# Reading a minibinder's interface with a DUF6877 protein

The target is a DUF6877 domain-containing protein from Ligilactobacillus: MTAKEKIVELLSKYSYPMSVVDDIRGRVGDFYLSGNSSDDNDPYLWQQVRYLENVKKFVLEMSE

The starting design is an 88-residue minibinder: MEELFSSPDSVFRALLKALKNPKKLKELFLELADRFSSEQFKELMIIFLRFINDHEKELDPEEYKRIFSIIEMLAILSEEKKKKEESQ

Folding the sequences together gives this model.
């Protein structure tokens, strides 16, 4: 599973606050539009996976 | 000054400024426990997580640990406040 695929999975599986969804859309969009990389496993995309996993752990699991 | 606790952004800046001052952090957490709702604690945790995401390469390991310790305390306060809100 690529980092891109993991991001899509997390956003589809969990009810993230809209502020987090909008933030991720902006960061991922900027990454692909930059032209520096199109690697779906880029370390920057894995960094975004870690961010989403931390929001899930601290924010979503507390609120559920 | 009067608006320090008016928003999660203001509190975020105060907590970050006190990152290496345990006594000041304890004072701030005591005030937050009285003033913030469960939802405000969640907003504050997201602000910290966004900050980590923005500065991952700039933070040394000790700063990283201190910020996550703050996030863990906010999570505890959020859960305690949620239970209090539900019991009312």
């Amino acid at each position: 599973m690529t980092a891109k695929e993991k991001i899509v999975e997390l956003l589809s599986k969990y009810s993230y606050p809209m502020s987090v969804v909008d933030d991720i859309r902006g960061r991922v969009g900027d990454f692909y539009l930059s032209g520096n990389s199109s690697d779906d496993n880029d370390p920057y995309l894995w960094q975004q996976v870690r961010y989403l996993e931390n929001v899930k752990k601290f924010v979503l699991e507390m609120s559920e | 000054m009067e608006e320090l606790f008016s928003s999660p952004d203001s509190v975020f800046r105060a907590l970050l400024k006190a990152l290496k001052n345990p006594k000041k952090l304890k004072e701030l957490f005591l005030e937050l426990a009285d003033r913030f709702s469960s939802e405000q604690f969640k907003e504050l945790m997201i602000i910290f997580l966004r900050f980590i995401n923005d500065h991952e390469k700039e933070l040394d390991p000790e700063e990283y640990k201190r910020i996550f310790s703050i996030i863990e305390m906010l999570a505890i306060l959020s859960e305690e406040k949620k239970k209090k809100e539900e019991s009312q």

Every structure and binding effect here is a computational prediction, with no laboratory measurement behind it.

The target's site has a largely hydrophobic patch, formed by P17, V20, Y51, V55, F58, V59 and M62, and a polar region that includes D23, R27, Q47, Q48 and R50. Binder helix 4 reaches across both, while helix 5 lies against target N54, F58 and M62. Each design below makes one mutation in the incumbent, the best binder so far, and is compared with it.

## Along helix 4

Claim: L49→G is a better binder than the incumbent. Agree or disagree?

Prediction: Disagree; it binds far worse. Binder L49 rests against target Y51, N54 and V55, whereas the glycine design cannot be placed on the target with confidence. Removing the side chain probably leaves a cavity, and glycine may also loosen the helix.

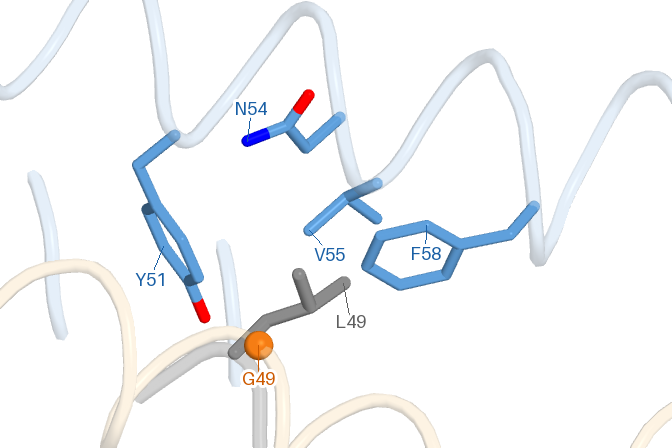
L49→G with target Y51, N54, V55 and F58, showing the old side chain in gray, the new residue in orange and the target in blue. Here and below, any dashes link polar atoms that lie close in one sampled model; a bond that most other predictions lack is treated as absent in the text.

Which word fits the binding of M45→I: stronger or weaker?

Prediction: Stronger, and this design becomes the incumbent. Binder M45 touches target F58 and V59. Isoleucine keeps only V59, while binder K42 gains a hydrogen bond to target S63. The shorter, less flexible side chain may let this part of the helix settle more favorably.

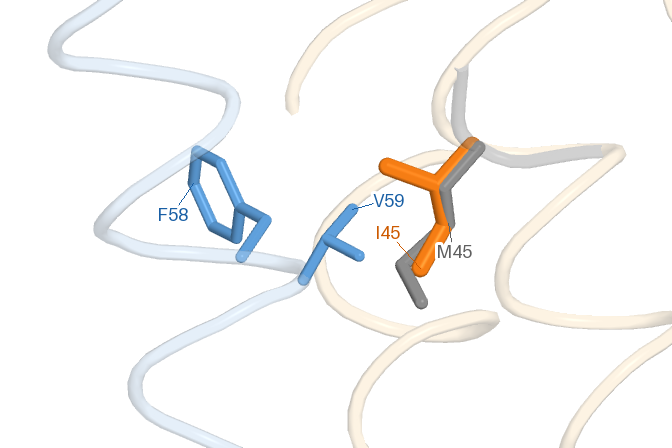
M45→I beside target F58 and V59.

Does N53→A hurt or help binding?

Prediction: It hurts badly. Binder N53 lies against target R27 and Y51, and its side chain hydrogen-bonds to target Q47 and Q48. Alanine retains only the Y51 contact and a backbone hydrogen bond to Q47. The amide, which can both donate and accept hydrogen bonds, appears well matched to these glutamines.

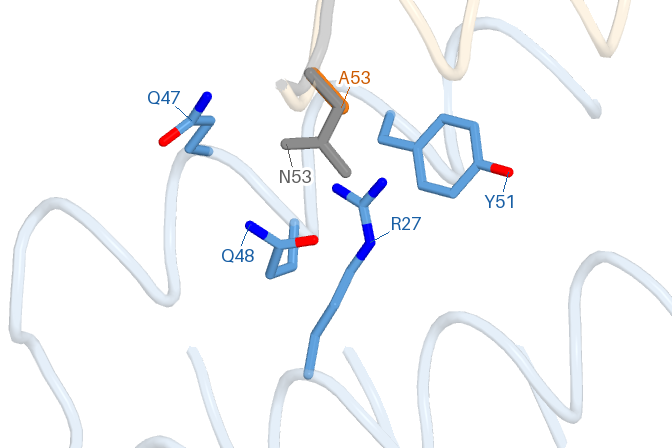
N53→A among target R27, Q47, Q48 and Y51.

## Helix 5 and the loop before it

Claim: S78→M binds better than the incumbent. Agree or disagree?

Prediction: Disagree; it is about equal, so serine stays. Binder S78 has no consistent partner, and methionine only grazes target F58, V59 and M62, probably burying too little surface to matter. Meanwhile, binder K42 trades its hydrogen bond to target S63 for contact with target P17.

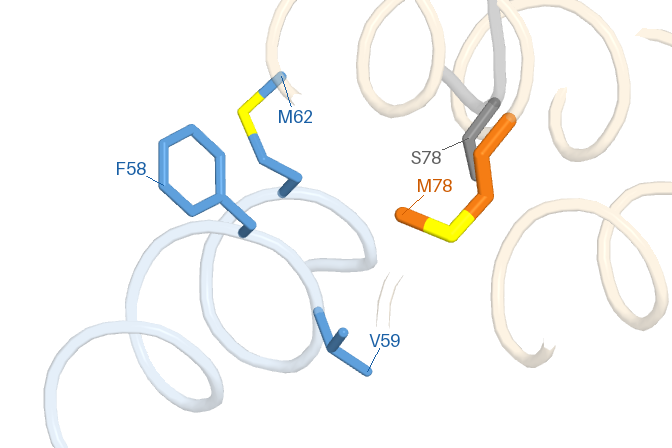
S78→M near target F58, V59 and M62.

Is binding stronger or weaker with I71→A?

Prediction: Weaker. Binder I71 leans on target F58, and alanine loses that contact. Binder L49 and A75 now touch the ring, but apparently cannot replace the hydrophobic cover that isoleucine provides.

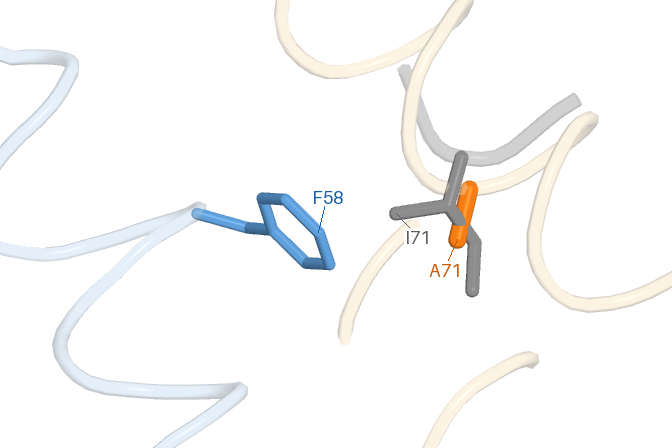
I71→A facing target F58.

Would you expect D60→S to hurt or help?

Prediction: Neither, and the incumbent stands. Binder position 60 sits in a loop, where neither aspartate nor serine keeps in contact with the target. Removing the charge there seems to matter little.

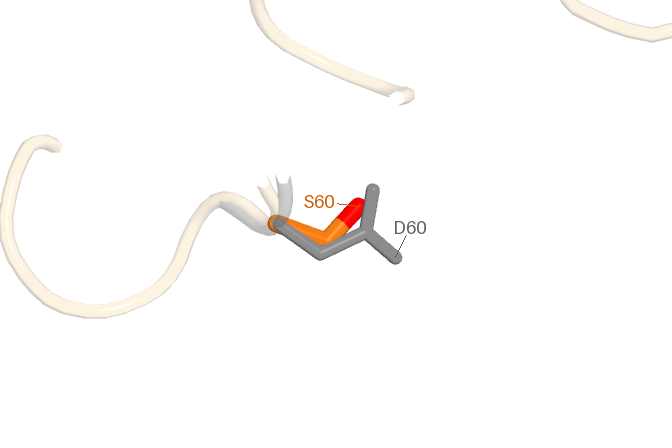
D60→S, with no target residue close enough to draw.

Claim: E79→A improves on the incumbent. Agree or disagree?

Prediction: Agree, it binds better, and the new incumbent carries M45→I + E79→A. Binder E79 merely brushes target M62, whereas alanine sits against target S63. Binder S78 also meets that serine, and binder K42 swaps its hydrogen bond there for packing while gaining a salt bridge to target E64. Binder E72 leaves target F58. A small, uncharged residue may make room for the target's acidic tail.

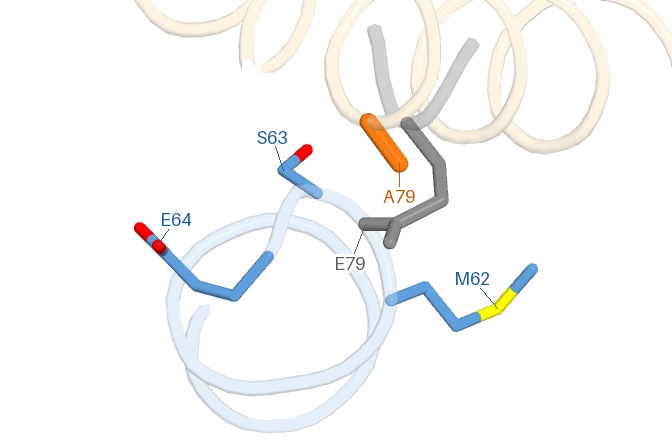
E79→A beside target M62, S63 and E64.

Which describes binding after A75→H: stronger or weaker?

Prediction: Neither; it is about equal, so alanine stays. Binder A75 touches target M62. Histidine instead meets target F58 and S63 and hydrogen-bonds to the target backbone at E61 and S63. Binder I45, E72 and K82 gain contacts too, but binder K42 and S78 lose target S63, and the K42 salt bridge breaks. The gains and losses plausibly cancel.

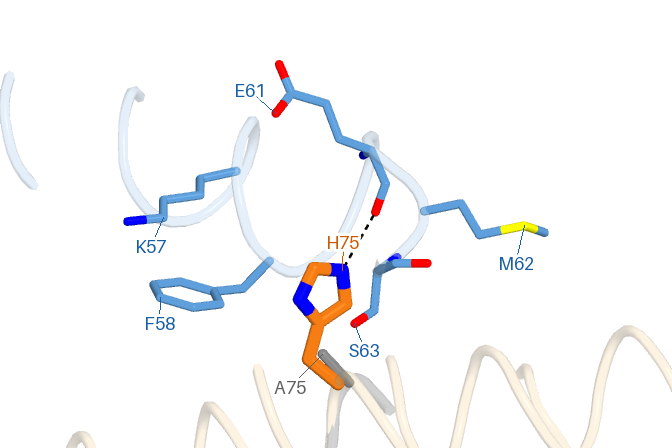
A75→H with target K57, F58, E61, M62 and S63.

## Polar and hydrophobic contacts on helix 4

Does N53→A hurt or help now that the incumbent includes E79→A?

Prediction: It hurts again. Alanine gives up the same contact with target R27 and the side-chain hydrogen bonds to target Q47 and Q48, which likely explains the repeated loss. Binder R50 also leaves target Y51 and forms a salt bridge with target D23, but comes close to the like charge of target R27.

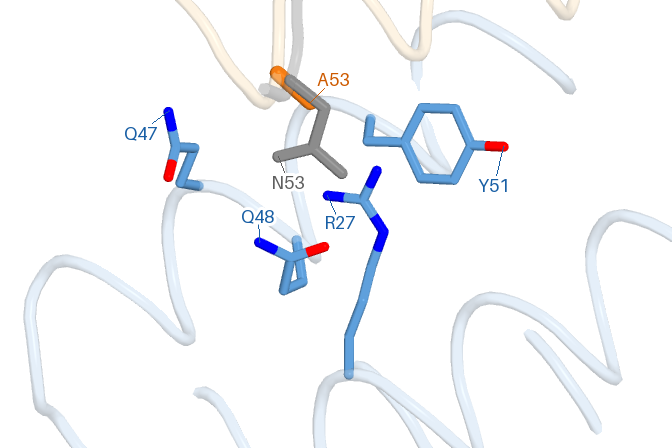
N53→A with target R27, Q47, Q48 and Y51.

Claim: I46→M makes a better binder. Agree or disagree?

Prediction: Disagree; it binds about equally and is not kept. Binder I46 contacts target P17 and V20, while methionine retains only P17. A new hydrogen bond from binder S78 to the backbone of target S63 may offset the difference.

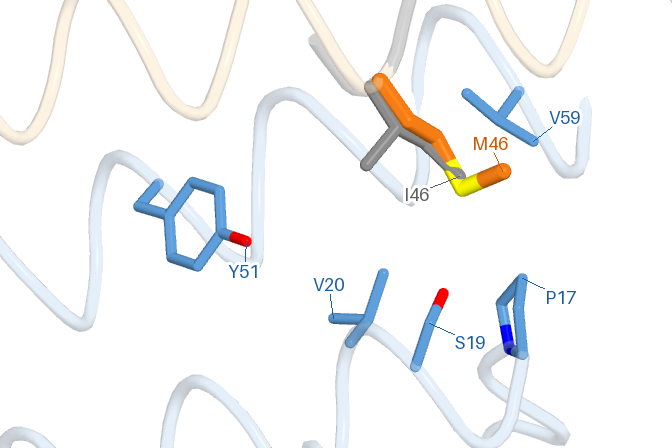
I46→M near target P17, S19, V20, Y51 and V59.

Does I46→L give stronger or weaker binding?

Prediction: Neither; it is about equal, and isoleucine remains. Leucine keeps target V20 and exchanges target P17 for V55 and V59. Together with methionine, it suggests that this patch accepts hydrophobic side chains of similar size but different shape.

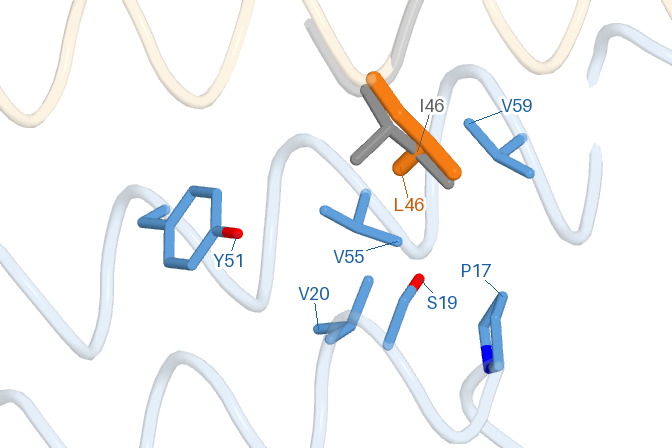
I46→L among target P17, S19, V20, Y51, V55 and V59.

Would K42→T hurt or help binding?

Prediction: It hurts. Binder K42 touches target V59 and S63 and pairs with the charge of target E64. Threonine keeps only V59. Binder S78 and A79 also lose target S63, suggesting that the long, positive lysine helps hold the tail in place. Farther away, binder R50 shifts from packing to a salt bridge with target D23 and approaches target R27.

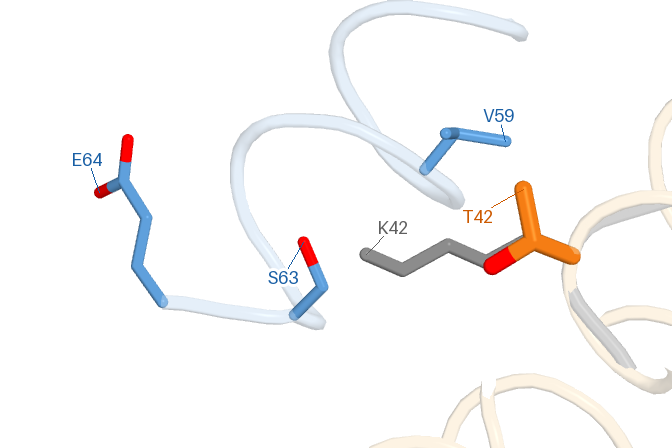
K42→T beside target V59, S63 and E64.

Claim: L49→H binds better than the incumbent. Agree or disagree?

Prediction: Disagree; it binds much worse. Histidine keeps leucine's contacts with target Y51, N54 and V55 and adds F58, so the contacts alone do not explain the result. Burying a rigid, polar ring in these mostly hydrophobic surroundings may be costly.

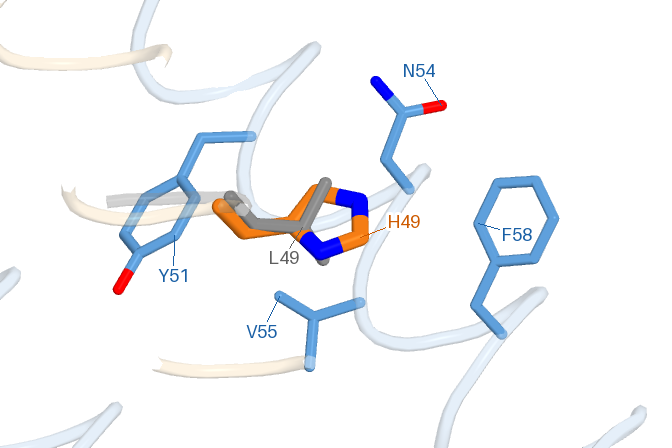
L49→H among target Y51, N54, V55 and F58.

## Facing the target's C-terminus

Which word fits the binding of A75→V: stronger or weaker?

Prediction: Far weaker. Valine keeps target M62 and adds F58. However, binder K42 trades its salt bridge for a hydrogen bond to target S63, binder S78 loses that serine, and binder R50 stops resting on target D23. Since the larger histidine is tolerated, size alone is an unlikely cause. Valine branches close to the backbone, which may suit this helical position poorly.

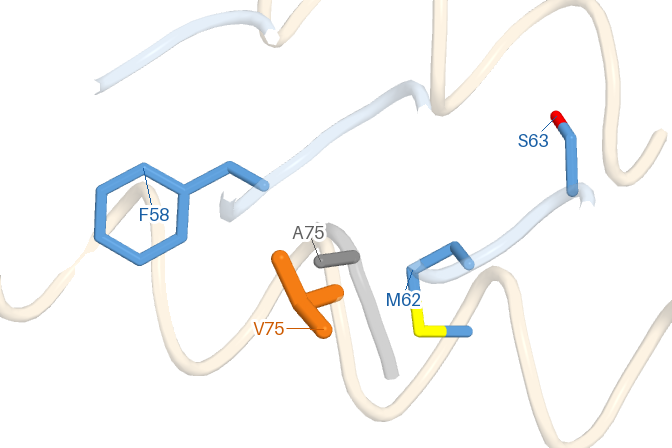
A75→V facing target F58, M62 and S63.

Does A79→P hurt or help?

Prediction: It hurts severely. Proline loses alanine's contact with target S63. Binder S78 also separates from that serine, while target E64 loses its salt bridge to binder K42 and its packing against binder K82. Proline lacks the backbone NH used in helical hydrogen bonds, so it probably distorts helix 5.

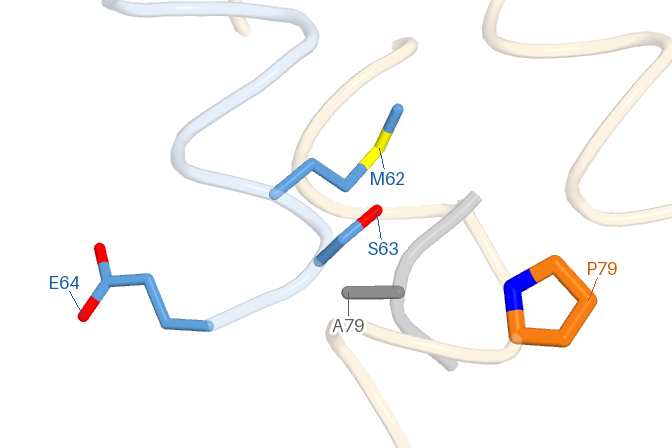
A79→P near target M62, S63 and E64.

## The polar edge

Claim: E56→D is a better binder than the incumbent. Agree or disagree?

Prediction: Disagree; it is about equal, so glutamate stays. Binder E56, on helix 4, touches target Q47 and forms a salt bridge with target R50. The shorter aspartate keeps only Q47, suggesting that this bridge contributes little.

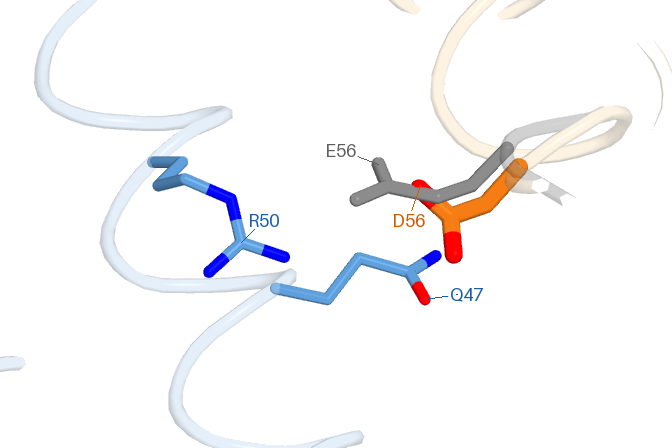
E56→D beside target Q47 and R50.

## The whole interface

The best design overall carries M45→I + E79→A. It is predicted to bind far better than the starting design, and its interface is modelled with confidence.

Its sequence is: MEELFSSPDSVFRALLKALKNPKKLKELFLELADRFSSEQFKELIIIFLRFINDHEKELDPEEYKRIFSIIEMLAILSAEKKKKEESQ

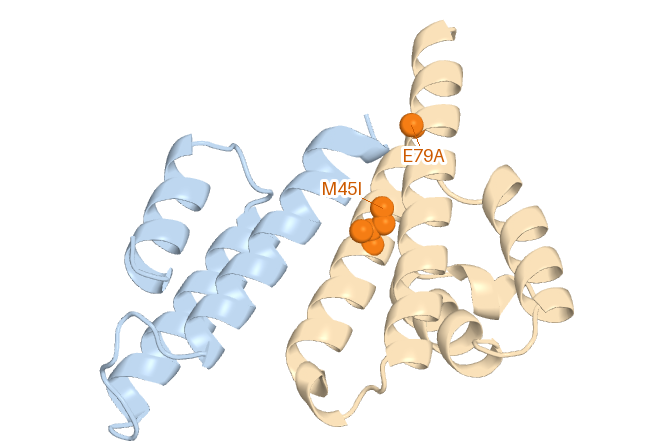
The final complex, with the target in pale blue, the binder in pale orange and the side chains of M45→I + E79→A as orange spheres.

What does this target want from a binder? The predictions favor a hydrophobic center, with binder L49 against target Y51 and V55 and binder I71 covering target F58. Isoleucine is preferred to methionine at binder position 45, while position 46 accepts isoleucine, leucine or methionine. In the polar region, they favor the amide of binder N53, hydrogen-bonded to target Q47 and Q48. At the target's tail, they favor a long, positive side chain at binder position 42 and a small, helix-friendly alanine at 79.

The binder mutations they advise against are glycine or histidine at 49, alanine at 53 or 71, threonine at 42, valine at 75 and proline at 79. Positions 56, 60 and 78 tolerate the substitutions tried. Extra contacts alone do not ensure better predicted binding: a side chain apparently has to suit both the surface it faces and the helix that carries it.